Biochemist: The target is a phosphoesterase from Bacteroidota, possibly just one domain of it, and the binder is an 86-residue miniprotein.

Target sequence: MPKIGILSDTHGSLPDSVSDFFAGCDEIWHAGDVGNRTVLEQLASIANVRAVHGNIDGQDVRHVANDHTFFICGGKRVLMKHIGGRPGAYTPETREQIRSLRPDIFVCGHSHILLIKFNKKDNLLHINPGAAGSSGFHKMITLLRFQINEGNISAMELWEKPRKQAT

Starting binder: QEKISEKDFKEIDRIFKKVFRYLKRKRGKLSKEEKRKILVEMLLKLEKKFPFLFYEPEISELRYKYAEKYGFYELMYKALEKVYQQ

What is the site like?

Structural biologist: It is mostly loops. The target presents Asn55, a stretch from Ile83 to Pro92, another from His110 to Ile113, and Phe137, His138 and Lys139, with Lys117 on a strand. Every structure and binding outcome here comes from prediction, and none from measurement. Each trial is judged against the incumbent, the best design so far.

Biochemist: The first trial gives the binder proline in place of Ser60 and methionine in place of Gln86. What happens?

Structural biologist: The pair is expected to reduce affinity sharply, and no reliable complex emerges. Ser60, in helix 3, hydrogen-bonds to the target's His110, while Gln86 only grazes the target. Proline lacks that hydroxyl and may distort the helix, but the two effects cannot be separated.

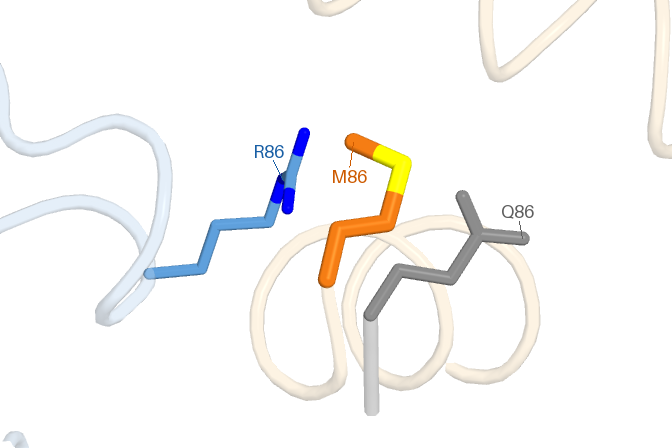
Methionine (orange) in place of Gln86 (gray) near the target's Arg86 (blue), with the variant laid onto the earlier pose. Each close-up shows one of several predicted models, with close polar atoms joined by dashes; some don't hold up in repeat predictions, and the text doesn't count them.

Biochemist: What about tryptophan in place of Glu74 and phenylalanine in place of Tyr84, both in helix 4?

Structural biologist: That is predicted to be very damaging, leaving the binding mode uncertain. Glu74 forms a salt bridge with the target's Lys139, which tryptophan cannot do. Tyr84 lies against the target's Arg86, Ser111 and Ile113, and phenylalanine keeps its ring but drops the hydroxyl. Either replacement could be responsible.

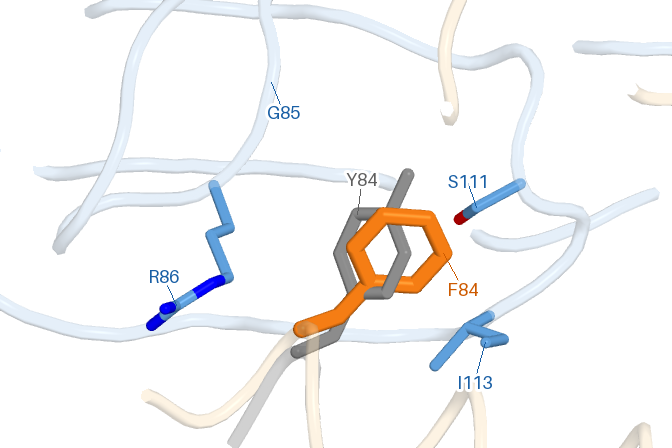
Phenylalanine in place of Tyr84 by the target's Arg86, Ser111 and Ile113, overlaid on the earlier pose.

Biochemist: And glutamate in place of Tyr73, also in helix 4?

Structural biologist: It is expected to enhance affinity, and this design becomes the incumbent. Glutamate rests against the target's Phe137 as tyrosine did, while the binder's Val83 loses contact with the target's Arg86. Extra negative charge might suit a site bearing lysine and arginine, but the contacts themselves do not explain the gain.

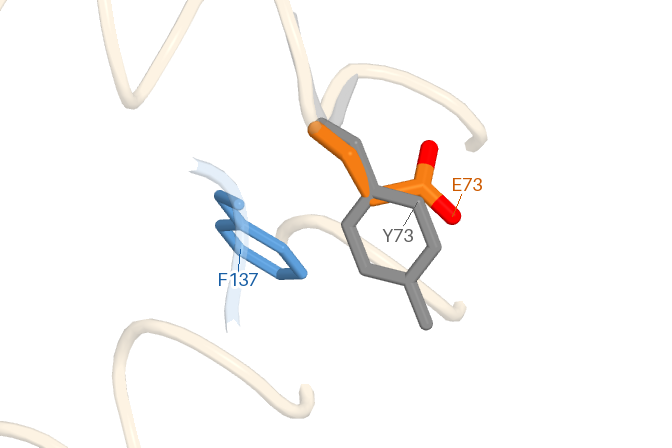
Glutamate in place of Tyr73 beside the target's Phe137.

Biochemist: With Glu73 carried forward, how does asparagine in place of Tyr77 fare?

Structural biologist: The calculation strongly disfavors it. Tyr77, in helix 4, packs against the target's Ile113, Phe137 and His138 and hydrogen-bonds to the backbone of His112. Asparagine merely brushes Phe137 and His138, and the binder's Glu47 also loses its packing against the target's Arg86. A small polar group probably cannot fill the space a ring occupies.

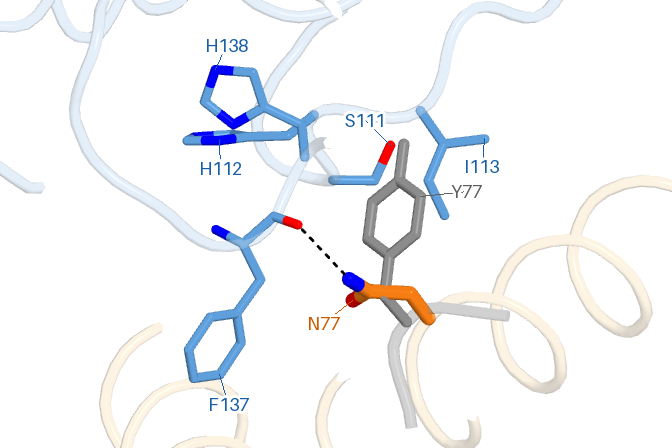
Asparagine in place of Tyr77 among the target's His112, Ile113, Phe137 and His138.

Biochemist: Next comes proline in place of Glu47, with serine in place of Glu73.

Structural biologist: This is expected to hurt badly, and the binder finds no dependable position. Glu47, in helix 2, makes a salt bridge with the target's Arg86 and touches Ala89; Glu73 meets the target's Phe137. Losing the charges could matter, as could putting proline in a helix.

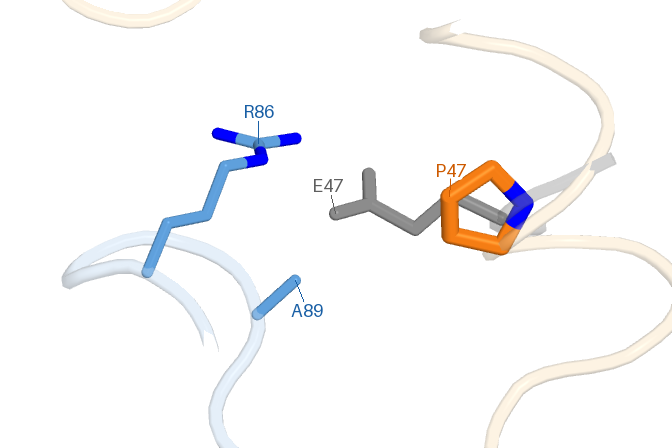
Proline in place of Glu47 near the target's Arg86 and Ala89, overlaid on the earlier pose.

Biochemist: Suppose we have leucine in place of Pro57 and isoleucine in place of Leu80?

Structural biologist: A large loss of affinity is expected, with no trustworthy pose. Pro57, in helix 3, sits against the target's Asn55 and Ile83, while Leu80, in helix 4, lightly touches the target's Ile113. Proline's compact, rigid shape may matter, or isoleucine's branching may disturb its helix.

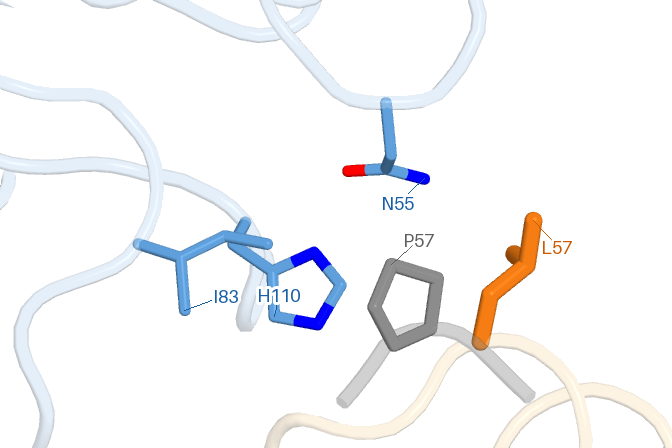
Leucine in place of Pro57 near the target's Asn55, Ile83 and His110.

Biochemist: What does histidine in place of Tyr84 do?

Structural biologist: It is predicted to be tolerated, with no real gain, so the incumbent stays. Histidine keeps the packing against the target's Arg86 and Ile113 but loses Ser111, and the binder's Val83 regains its contact with that arginine. A smaller ring seems sufficient.

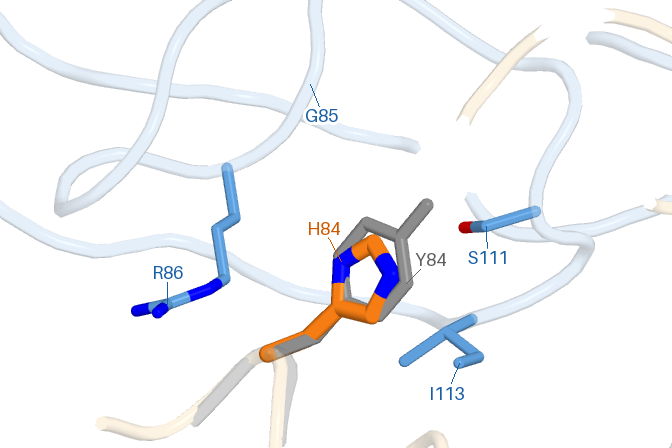
Histidine in place of Tyr84 by the target's Arg86, Ser111 and Ile113.

Biochemist: And leucine in place of Tyr84?

Structural biologist: That one is expected to reduce affinity. Leucine touches the same target residues as histidine, Arg86 and Ile113, so the partners alone do not explain the difference. A flat ring may lie against arginine better than a branched chain does. If so, the earlier loss with Phe84 may owe more to the accompanying Trp74.

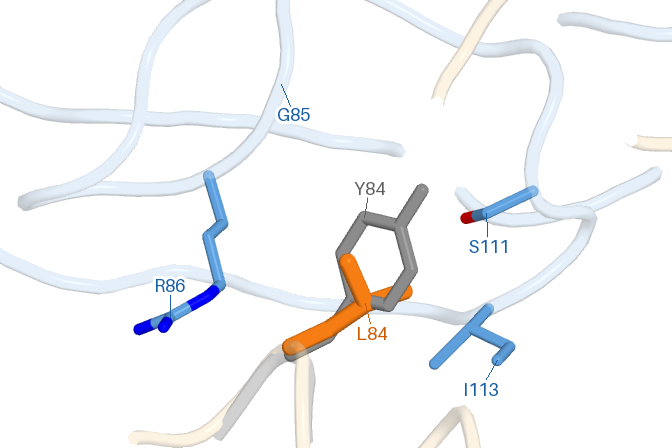
Leucine in place of Tyr84 by the target's Arg86, Ser111 and Ile113.

Biochemist: How about arginine in place of Phe52 and tyrosine in place of Gln85?

Structural biologist: Together they are heavily disfavored by the calculation, which gives no convincing complex. Phe52, in a loop, packs against the target's Pro92, and Gln85, in helix 4, has a backbone hydrogen bond with the target's Lys117. Added positive charge may suit this surface poorly, though tyrosine's bulk is another candidate.

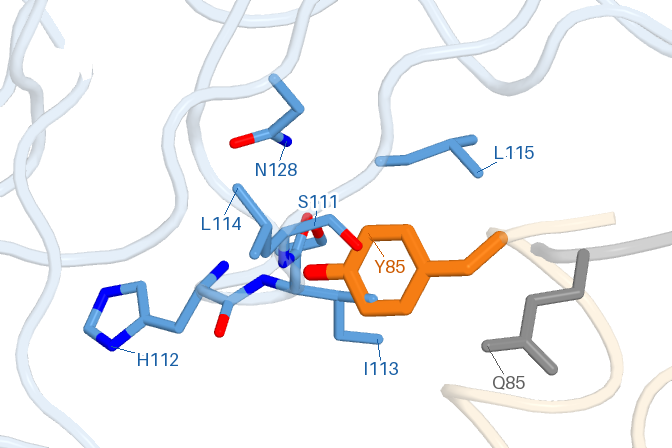
Tyrosine in place of Gln85 near the target's Ile113, Leu114 and Leu115, overlaid on the earlier pose.

Biochemist: Now threonine in place of Ser60, with arginine in place of Glu81.

Structural biologist: The prediction is that they are highly damaging. Yet threonine keeps the hydrogen bond to the target's His110 and adds packing, and arginine still touches the target's Ile113. The binder's Val83 even gains packing and a backbone hydrogen bond with the target's Arg86. These contacts do not account for the loss; the charge reversal at 81 is one possibility.

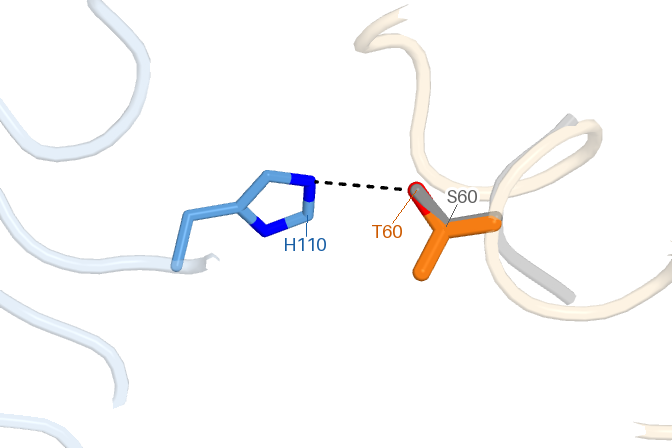
Threonine in place of Ser60 beside the target's His110.

Biochemist: What follows from glutamate in place of Tyr64 and serine in place of Glu81?

Structural biologist: Affinity is expected to fall steeply, and the pose becomes unreliable. Tyr64, in helix 3, packs against the target's Phe137, and Glu81, in helix 4, against its Ile113. Both replacements shrink side chains that cover hydrophobic residues, so either might weaken the fit.

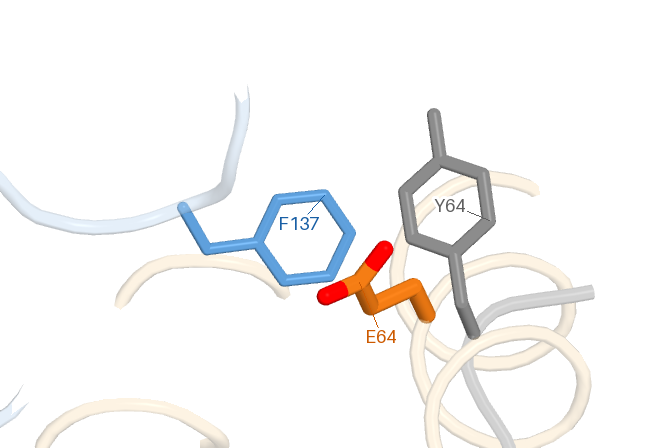
Glutamate in place of Tyr64 beside the target's Phe137.

Biochemist: Then there is glutamate in place of Tyr55, with phenylalanine in place of Tyr77.

Structural biologist: The combination is predicted to be advantageous and becomes the incumbent. Glu55, in a loop, keeps the packing on the target's Gly85 and Thr91 and the backbone hydrogen bond to His110. It also reaches Ile83 and hydrogen-bonds to the backbone of Gly85. Phe77 trades the hydrogen bond to the target's His112 for packing and keeps its other partners.

Elsewhere, the binder's Phe52 spreads onto the target's Ala89, Tyr90 and Thr91, while Glu47 loses its packing and Ser60 its hydrogen bond. The interface may settle into a better fit, but neither replacement can be credited alone.

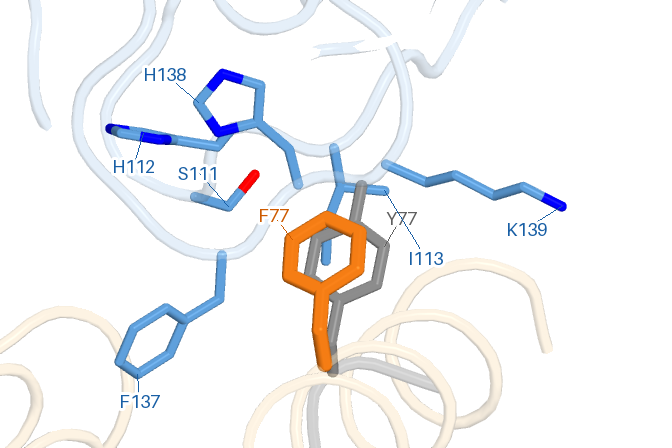
Phenylalanine in place of Tyr77 among the target's His112, Ile113, Phe137 and His138.

Biochemist: Keeping Glu55 and Phe77, what of tryptophan in place of Phe52 and leucine in place of Tyr64?

Structural biologist: They are expected to hurt considerably. Tryptophan makes no lasting contact, whereas Phe52 covers the target's Ala89 through Pro92. Leu64 still meets the target's Phe137, but without an aromatic ring. Tryptophan may be too bulky, or leucine a poorer partner.

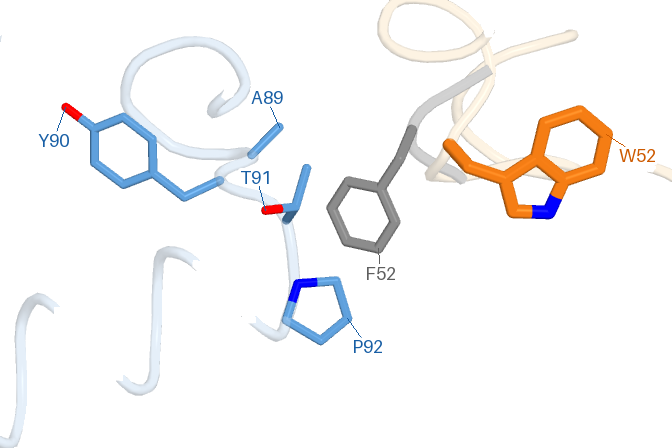
Tryptophan in place of Phe52 near the target's Ala89, Tyr90, Thr91 and Pro92.

Biochemist: And leucine in place of Phe77, with glutamine in place of Val83?

Structural biologist: The calculation disfavors this by a wide margin and settles on no clear pose. Phe77 touches the target's His112, Ile113, Phe137 and His138, while Val83, in helix 4, only skims the target's Arg86. The result fits a need for a ring at 77, although glutamine may contribute.

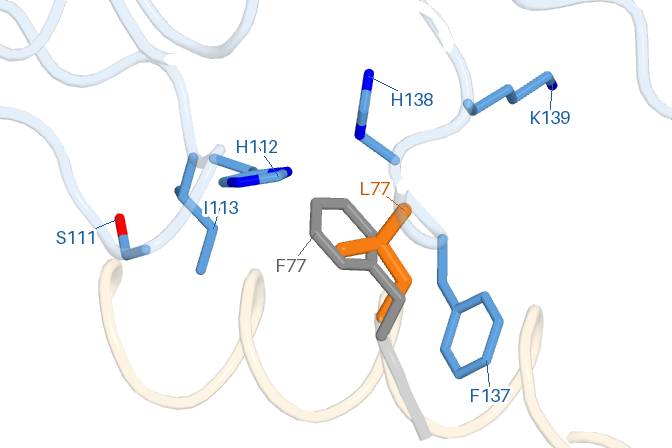
Leucine in place of Phe77 among the target's His112, Ile113, Phe137 and His138, overlaid on the earlier pose.

Biochemist: What about tyrosine in place of both Phe52 and Phe77?

Structural biologist: Affinity is expected to stay about the same, and the incumbent remains. Tyr52 keeps the same contacts along the target's Ala89 to Pro92, and Tyr77 restores the hydrogen bond to the backbone of the target's His112. Unless the effects cancel, the hydroxyls seem to matter little.

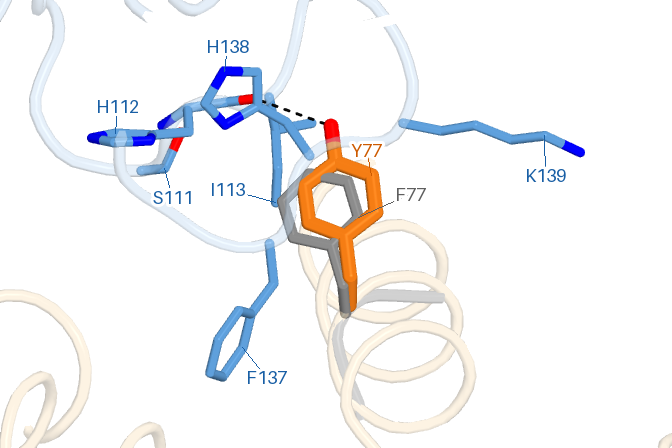
Tyrosine in place of Phe77 among the target's His112, Ile113, Phe137 and His138.

Biochemist: How does phenylalanine in place of Tyr64 fare with glutamate in place of Tyr84?

Structural biologist: That pairing is predicted to be severely damaging, with no credible complex. Phe64 retains a ring that could meet the target's Phe137, whereas Glu84 removes the one lying against the target's Arg86, Ser111 and Ile113. The leucine result makes 84 the likelier cause, without isolating it.

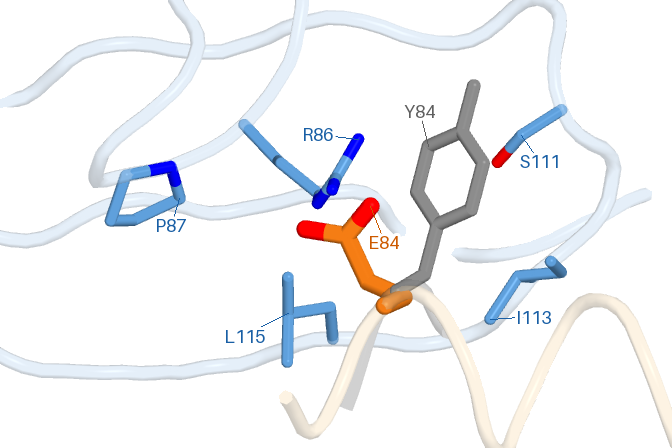
Glutamate in place of Tyr84 by the target's Arg86, Ser111 and Ile113, overlaid on the earlier pose.

Biochemist: And histidine in place of Phe52, with glutamate in place of Lys78?

Structural biologist: This is expected to help, giving a new incumbent. His52 gives up the broad loop contact and only grazes the target's Pro92. Lys78, in helix 4, had no steady partner, but Glu78 forms a salt bridge with the target's Lys139. The binder also gains packing from Glu47 on the target's Ala89 and Glu68 on Phe137, plus a backbone hydrogen bond from Val83 to the target's Arg86. The salt bridge is a plausible reason, though the replacements come together.

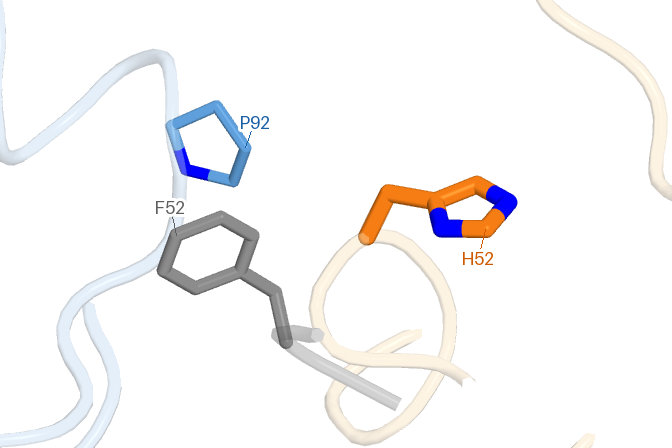
Histidine in place of Phe52 near the target's Pro92, with the old binder laid onto the new pose.

Biochemist: Which design is best overall?

Structural biologist: That one, carrying His52, Glu55, Glu73, Phe77 and Glu78. Its modelled interface is confident, and it is expected to bind far better than the starting design.

Final binder: QEKISEKDFKEIDRIFKKVFRYLKRKRGKLSKEEKRKILVEMLLKLEKKFPHLFEEPEISELRYKYAEKYGFEELMFEALEKVYQQ

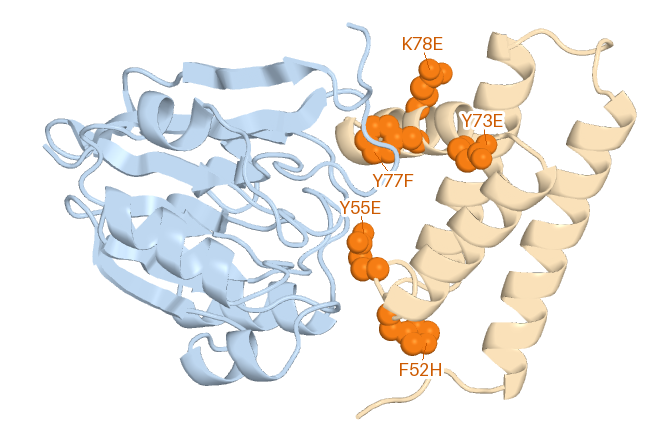
The whole final complex, with the target pale blue, the binder pale orange and side chains that differ from the start as orange spheres.

Biochemist: So what does this target want from a binder?

Structural biologist: The predictions favor an aromatic core with acidic residues around it. Binder position 77 suits phenylalanine or tyrosine, set among the target's His112, Ile113, Phe137 and His138. Position 84 suits tyrosine or histidine against the target's Arg86 and Ile113. The best design pairs Glu47 with the target's Arg86 and Glu78 with its Lys139, and glutamate is favored over tyrosine at 73.

It also has Tyr64 against the target's Phe137, Glu81 against Ile113, Pro57 against Asn55 and Ile83, and Glu55 by Gly85 and His110, though no trial isolates these. Broad contact from position 52 appears dispensable.

The clearest things to avoid are asparagine at 77 and leucine at 84. On evidence from paired replacements only, the predictions also argue against new prolines within helices, added arginines and tryptophan at 52 or 74.